# Fitting a helical minibinder to the loops of a cupin

A protein surface made mostly of loops poses an awkward chemical problem. Its exposed backbone and polar side chains are already well served by water, so a binder must replace the hydrogen bonds it displaces while finding something nonpolar to cover. Here the target is a cupin type-2 domain-containing protein from Sordariomycetes, and the binder has 73 residues.

Target sequence: MSQTTSVPEILSSFTEKWSPRLIASVNDHHVKVAKIDGSFIWHAHPDSEELFYLLSGKLTMEIQGEEPVVMKEGDMYVVPKGVTHKPVAENAVIMMVEREGTVNTGDQTDSERTKQVKDVRGDL

Starting binder: SADEARMRELRELMAVLWPKIAPLQRRIRELEAMGRRSRGEEAELARALAERLALSDEFIRYDNELEALEAAQ

Predicted starting complex, target first:
Amino acid sequence: MSQTTSVPEILSSFTEKWSPRLIASVNDHHVKVAKIDGSFIWHAHPDSEELFYLLSGKLTMEIQGEEPVVMKEGDMYVVPKGVTHKPVAENAVIMMVEREGTVNTGDQTDSERTKQVKDVRGDL
Amino acid sequence: SADEARMRELRELMAVLWPKIAPLQRRIRELEAMGRRSRGEEAELARALAERLALSDEFIRYDNELEALEAAQ
């Protein structure tokens, strides 16, 4: 049996905001964790869904054309395919589940906010 | 300044798009929630999804430029 992944130890290993770490794979889906603060950009994933799970802090998901989704610690929210959204955070720590190859800025690959995910699978 | 004027223009452009997108998003949710859709409803959903994609792409382009200008302040 392989070793477990320590999410707290991975989180303690970095301070960078908006820089997701890839911590596990389940089939063709990636599990990522990130520290986020402030506003991200509006973006969408045309062909995939994106799960957000709030581990700590505050997260409001602004949803284009809809009332914002205000998340409390322990809340989970799945963004539907093609829905334009903007995360707005107050010192939040999140876990994300999304299809492998998903880019943080969605279809906005020319954005300065686009980040290569840091693969830390097996590091701790 | 020219940057401040452009930022105002971008916010106005995005504000024009919002009332077009909101009812479209509501209709898409209604169509997607149906257990069964007629052939006409399937066609309506396909058109609505394509229209939402186009309007959202435009909105996102404006937002990206706005974010870049705001970051330069």

All structures here are computed models, and every outcome is a prediction drawn from them rather than a measurement.

Initially, the binder's first helix lies along target Q64, G65 and E66, while its second reaches target W42 and the loop around target G82. Each round modifies the running best, beginning with the starting binder. Target residues are always labelled as such; all others belong to the binder.

## Round 1: W18Y

Problem: What happens when tyrosine replaces this first-helix tryptophan?

Solution: W18Y ranks about level, so the running best stays. W18 rests against target W42, Q64 and G65, whereas tyrosine reaches only the glycine. Q25 gains a hydrogen bond to the target Q64 backbone, which may offset the loss.

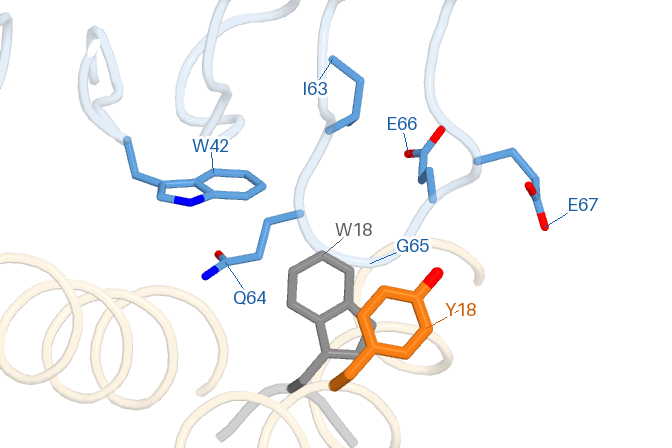
W18Y, with the old side chain gray, the new one orange, and target residues including W42, Q64 and G65 blue. The close-ups each come from a single predicted structure, whose polar contacts are dashed; the description keeps to bonds found in a majority of the models.

## Round 2: R29I

Problem: How does exchanging a first-helix charge for a branched hydrocarbon affect binding?

Solution: R29I leaves predicted binding essentially unchanged and is not kept. The salt bridge to target E66 disappears, and isoleucine finds no lasting partner. In this design, the bridge appears dispensable.

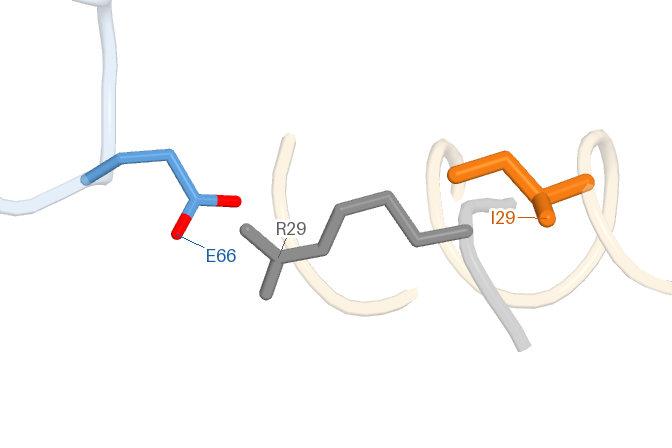
R29I beside target E66.

## Round 3: Q25E, S56A, D63H

Problem: What follows from changing polar residues on both helices?

Solution: Together, Q25E, S56A and D63H are predicted to impair binding and are dropped. The original residues hydrogen-bond to target E66, Q64 and the W42 backbone, respectively. The variant cannot be placed reliably. E25 might repel target E66, and alanine lacks serine's hydroxyl, but neither effect is isolated.

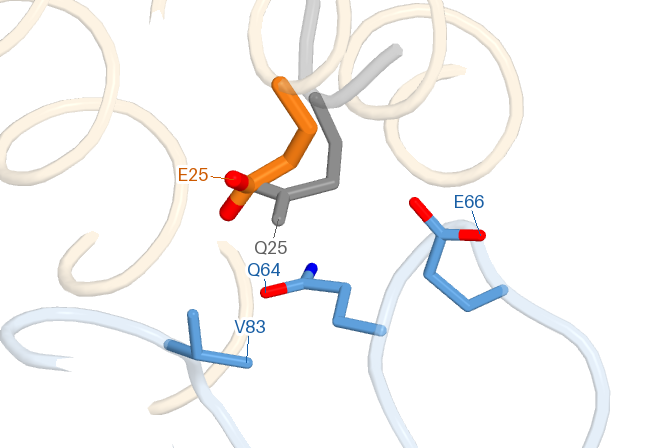
Q25E with target Q64, E66 and V83.

## Round 4: A22G

Problem: What does removing a methyl group from the first helix do?

Solution: A22G is expected to enhance affinity greatly and gives the new running best. Alanine presses against target G65, while glycine only grazes target G65 and E66. Q25 gains a hydrogen bond to the target Q64 backbone, although N64 loses its bond to target Q108. Glycine usually costs helix stability, but here it may let the helix settle better against the loop.

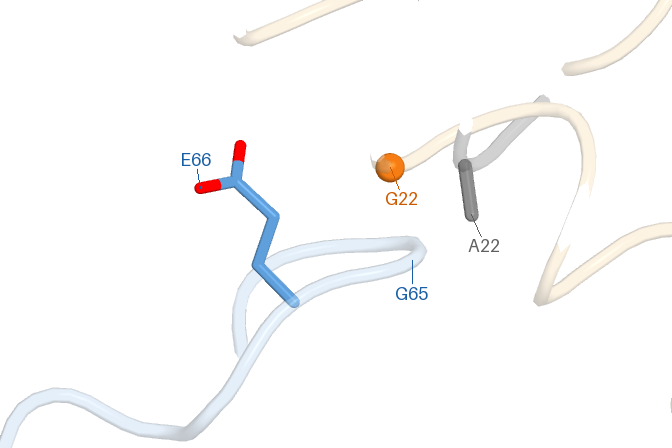
A22G opposite target G65 and E66.

## Round 5: I21V

Problem: How does a shorter branched side chain fare next to G22?

Solution: I21V makes no appreciable difference to the ranking, and I21 stays. Isoleucine touches target Q64 and G65; valine keeps only the former. Elsewhere, a hydrogen bond from S56 is lost and one from N64 returns, so the changes may balance.

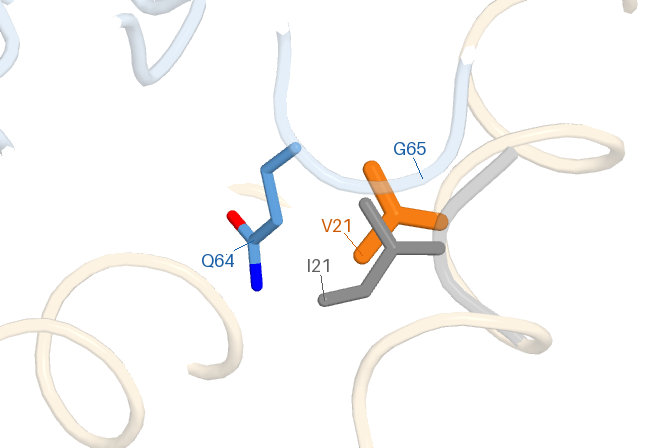
I21V near target Q64 and G65.

## Round 6: R29K, R52P, D63A

Problem: What is the effect of replacing these charged interface residues together?

Solution: With R29K, R52P and D63A, the binder ranks far lower and is set aside. Beforehand, R29 pairs with target E66, R52 hydrogen-bonds to the backbone of target K81 and G82, and D63 touches target W42. No dependable arrangement emerges afterward. Proline could distort the second helix, though its share of the loss is unknown.

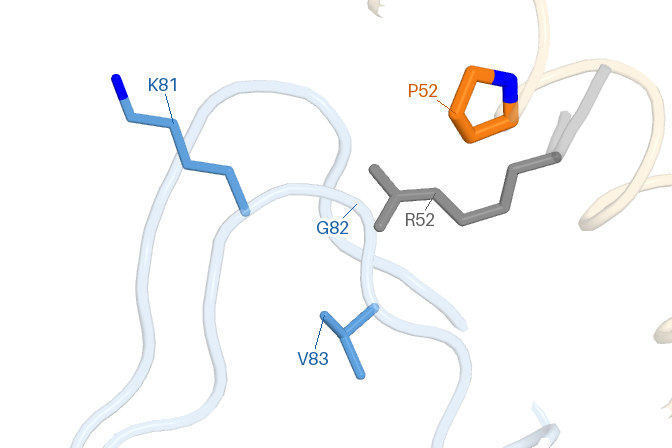
R52P alongside target K81, G82 and V83.

## Round 7: G22T, R52E, F59Y

Problem: How do added bulk, a reversed charge and an aromatic hydroxyl combine?

Solution: G22T, R52E and F59Y are predicted to impair binding severely, and none is retained. The variant's placement is too uncertain to interpret. Threonine may crowd target G65, glutamate cannot donate arginine's hydrogen bonds, and tyrosine alters a ring that lay against target W42 and Q64. Any could contribute.

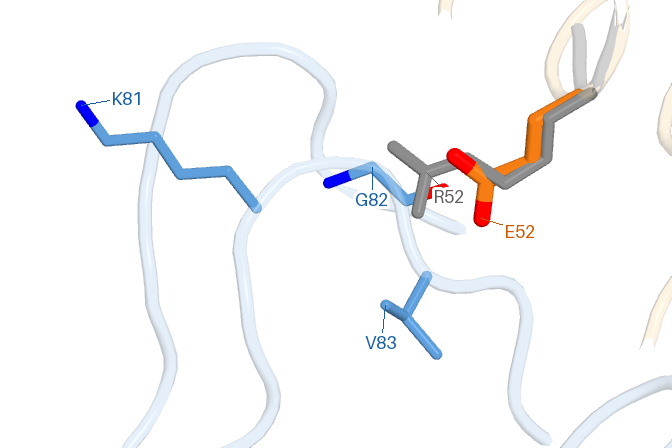
R52E near target K81, G82 and V83, with the variant superimposed on the earlier design's pose.

## Round 8: R52V

Problem: What if this second-helix arginine alone becomes valine?

Solution: R52V is expected to reduce affinity sharply, so R52 stays. Arginine lies against target G82 and hydrogen-bonds to the backbone of target K81 and G82. Valine makes no persistent contact, plausibly because it has neither the reach nor the donor groups.

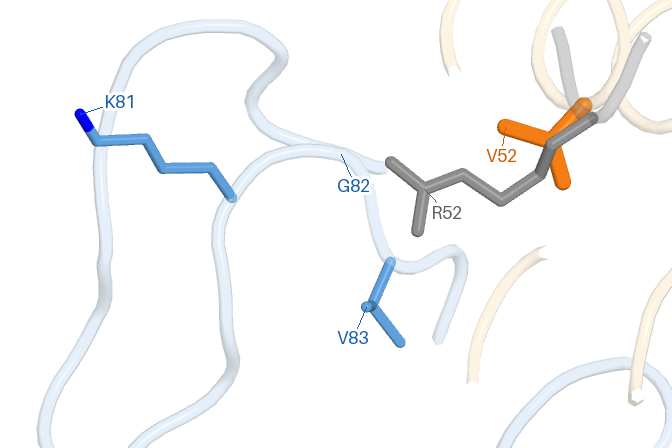
R52V facing target K81, G82 and V83.

## Round 9: I21R, F59E, D63G

Problem: What happens when two hydrophobic residues become charged and an aspartate becomes glycine?

Solution: The combination of I21R, F59E and D63G ranks far lower and is discarded. Between them, the original side chains cover target W42, Q64 and G65. The variant has no trustworthy bound geometry, so lost packing and the cost of burying charge are only possible explanations.

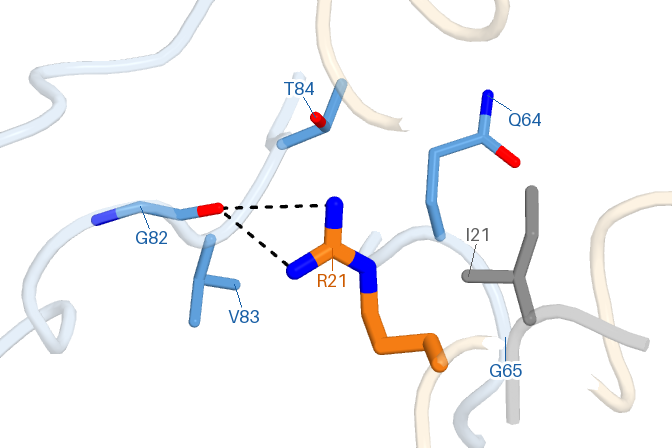
I21R with target Q64, G65, G82, V83 and T84.

## Round 10: R52T

Problem: How does a small polar residue compare with arginine at position 52?

Solution: The R52T variant is predicted to bind much more weakly and is not adopted. Like valine, threonine loses the backbone bonds to target K81 and G82. Its hydroxyl could donate a hydrogen bond but probably falls short of the loop.

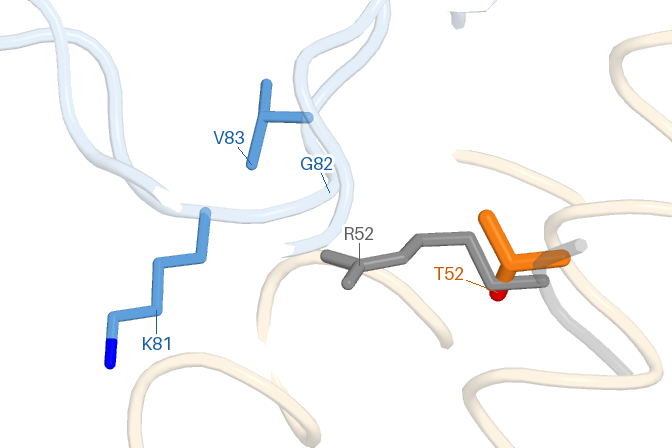
R52T beside target K81, G82 and V83.

## Round 11: L53K

Problem: What does lysine do in place of the leucine next to R52?

Solution: L53K is predicted to improve binding and joins the running best. Neither residue consistently touches the target, so the contacts do not explain the gain. A longer-range electrostatic effect is possible.

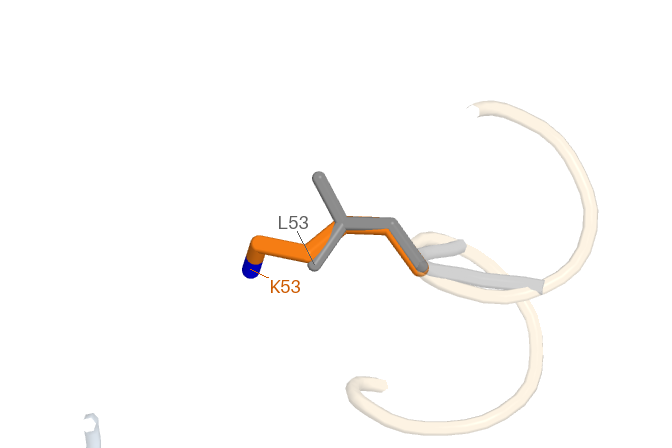
L53K, with no target residue near enough to be drawn.

## Round 12: I21N

Problem: How does an amide compare with hydrocarbon at position 21?

Solution: I21N ranks far lower, leaving isoleucine in place. Asparagine hydrogen-bonds to target Q64 but loses target G65, and S56 gives up its bond to target Q64. Even a new salt bridge from K53 to target D107 does not compensate. Stripping water from the amide may cost more than its new bond repays.

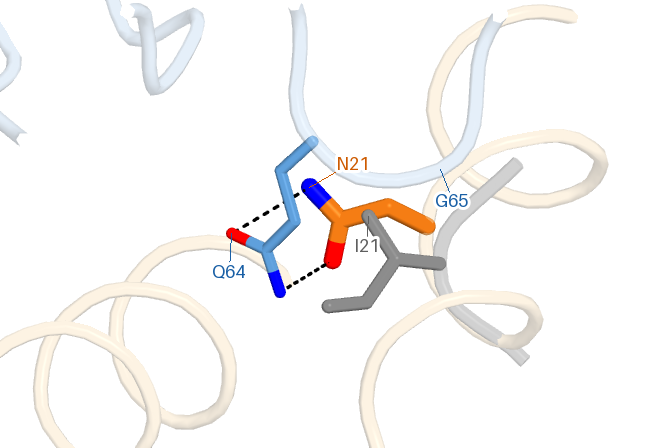
I21N next to target Q64 and G65.

## Round 13: W18F

Problem: What changes with phenylalanine as the aromatic residue at position 18?

Solution: W18F is expected to reduce affinity and is not kept. The smaller ring touches target G65 and E66 but leaves target W42 and Q64. Tyrosine gives up those same contacts without penalty in round 1, so its hydroxyl or the earlier binder's context may account for the difference.

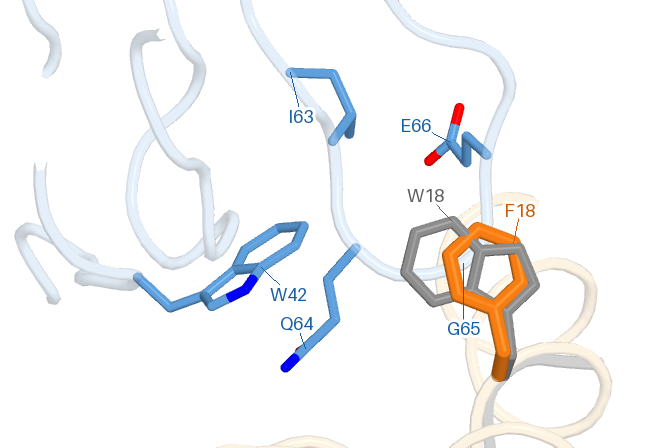
W18F among target W42, I63, Q64, G65 and E66.

## Round 14: R29N

Problem: What follows from placing a short, neutral amide at position 29?

Solution: R29N is predicted to impair binding greatly, so R29 remains. Asparagine loses the salt bridge to target E66. R26 takes over that pairing, but Q25 loses its hydrogen bonds to target Q64 and E66. Since isoleucine is tolerated in round 2, charge alone is an incomplete explanation. Asparagine's poorer helix preference, or the substitutions adopted since, may matter.

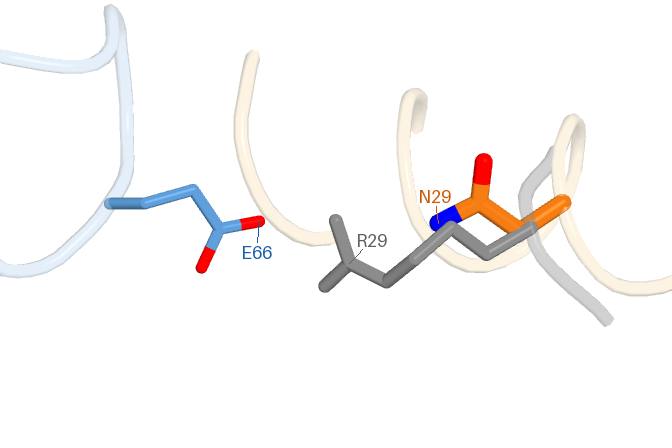
R29N opposite target E66.

## Round 15: I21E, R52N, N64Q

Problem: How does the binder respond to a first-helix acid and two new second-helix amides?

Solution: I21E, R52N and N64Q together rank far lower and are dropped. The binder shifts: E21 hydrogen-bonds to target T84, N52 to the target G82 backbone, and the binder's new Q64 to target Q108. Meanwhile, Q25 and R29 lose their polar links to target E66. The new bonds apparently cannot replace the earlier fit, though no single substitution can be blamed.

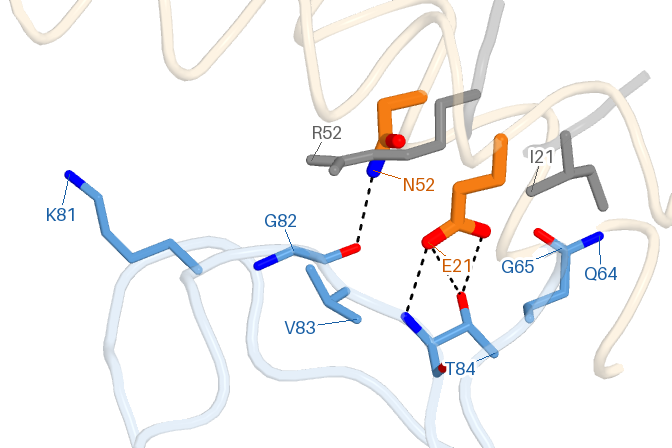
I21E and R52N with target Q64, G65 and K81 through T84.

## Round 16: P19V, Q25N, F59W

Problem: What comes of removing a proline, shortening an amide and enlarging a ring?

Solution: With P19V, Q25N and F59W, the design is predicted to bind more tightly and becomes the running best. Position 19 has no lasting target contact before or after. N25 preserves the hydrogen bonds to target E66 and the target Q64 backbone but leaves target V83. W59, like F59, lies against target W42 and Q64. A more regular helix or a broader ring could help, but the credit cannot be divided.

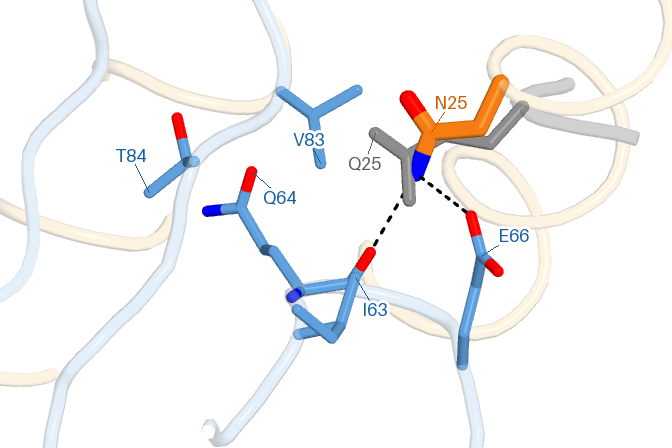
Q25N amid target I63, Q64, E66, V83 and T84.

## Round 17: V19P, I21V, W59F

Problem: What if positions 19 and 59 revert while position 21 becomes valine?

Solution: V19P, I21V and W59F are expected to reduce affinity, and the running best stands. P19 stays clear of the target, F59 keeps tryptophan's partners, and V21 loses target G65. The R29 salt bridge also disappears, as do the bonds from N25 and S56 to target Q64. I21V alone is neutral in round 5, which hints at the reversions without proving them responsible.

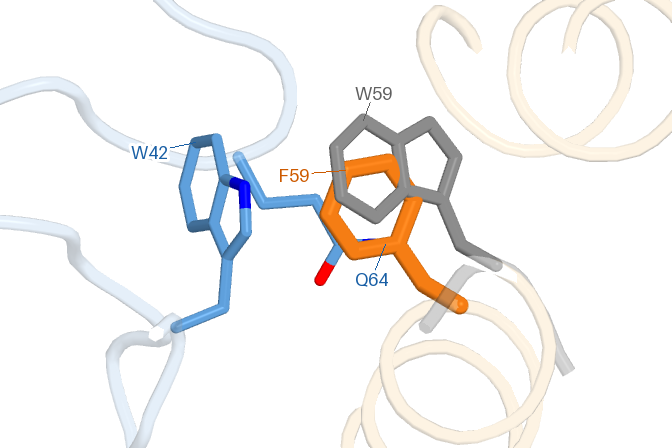
W59F against target W42 and Q64.

## Round 18: W18N

Problem: How does a small polar side chain fare in place of the ring at position 18?

Solution: W18N ranks lower and is set aside. Asparagine touches target G65 and hydrogen-bonds to its backbone, but no longer reaches target W42 or Q64. That bond seems to be worth less here than tryptophan's broad surface.

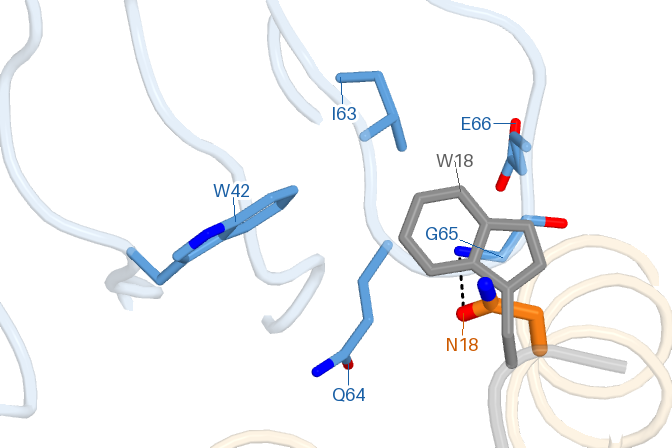
W18N near target W42, I63, Q64, G65 and E66.

## Round 19: I21M

Problem: What does an unbranched hydrophobic residue do at position 21?

Solution: I21M is predicted to impair binding and is not retained. Methionine keeps contact with target Q64 and loses target G65. Valine does likewise without penalty, so these contacts alone do not explain the result. A compact, branched side chain may fit with less loss of freedom.

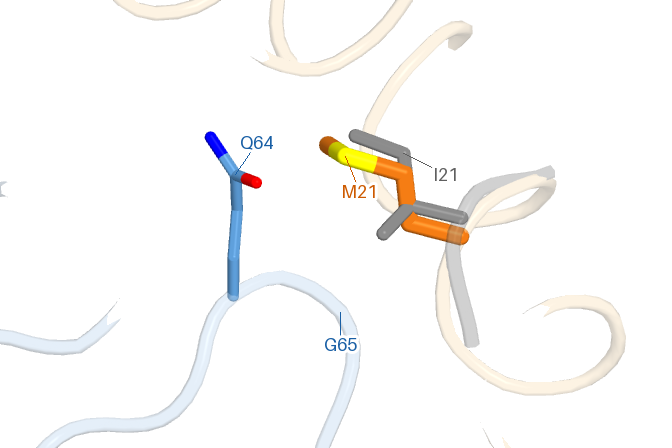
I21M beside target Q64 and G65.

## What this target wants from a binder

The best design overall comes from round 16. It carries P19V, A22G, Q25N, L53K and F59W, ranks far higher than the start, and has a confidently modelled interface.

Final binder: SADEARMRELRELMAVLWVKIGPLNRRIRELEAMGRRSRGEEAELARALAERKALSDEWIRYDNELEALEAAQ

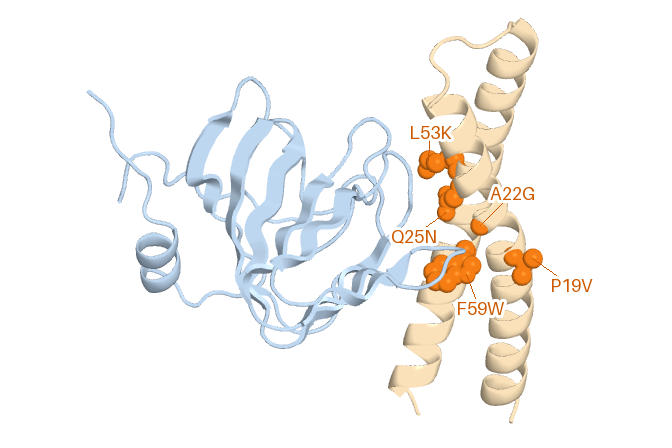
The final complex, with the target pale blue, the binder pale orange, and side chains that differ from the start as orange spheres.

On the first helix, the predictions favor a close fit to target Q64, G65 and E66. That means tryptophan at 18, a branched hydrophobic residue at 21, and glycine at 22, the only single substitution to give a large gain. A neutral amide at 25 supplies hydrogen bonds, and arginine at 29 pairs with target E66. Tyrosine at 18 and isoleucine at 29 are tolerated in the starting binder.

On the second helix, they favor arginine at 52 to reach the target G82 backbone. S56 hydrogen-bonds to target Q64 and T84, while W59 and I60 cover target W42, though none of these three is tested alone. Lysine at 53 is favored without a clear contact, and V19 only as part of a group.

The predictions argue against short side chains at 52, polar or flexible ones at 21, phenylalanine or asparagine at 18, asparagine at 29, and added bulk at 22. They also caution against trading close packing for a new hydrogen bond, since several variants gain one and still rank lower.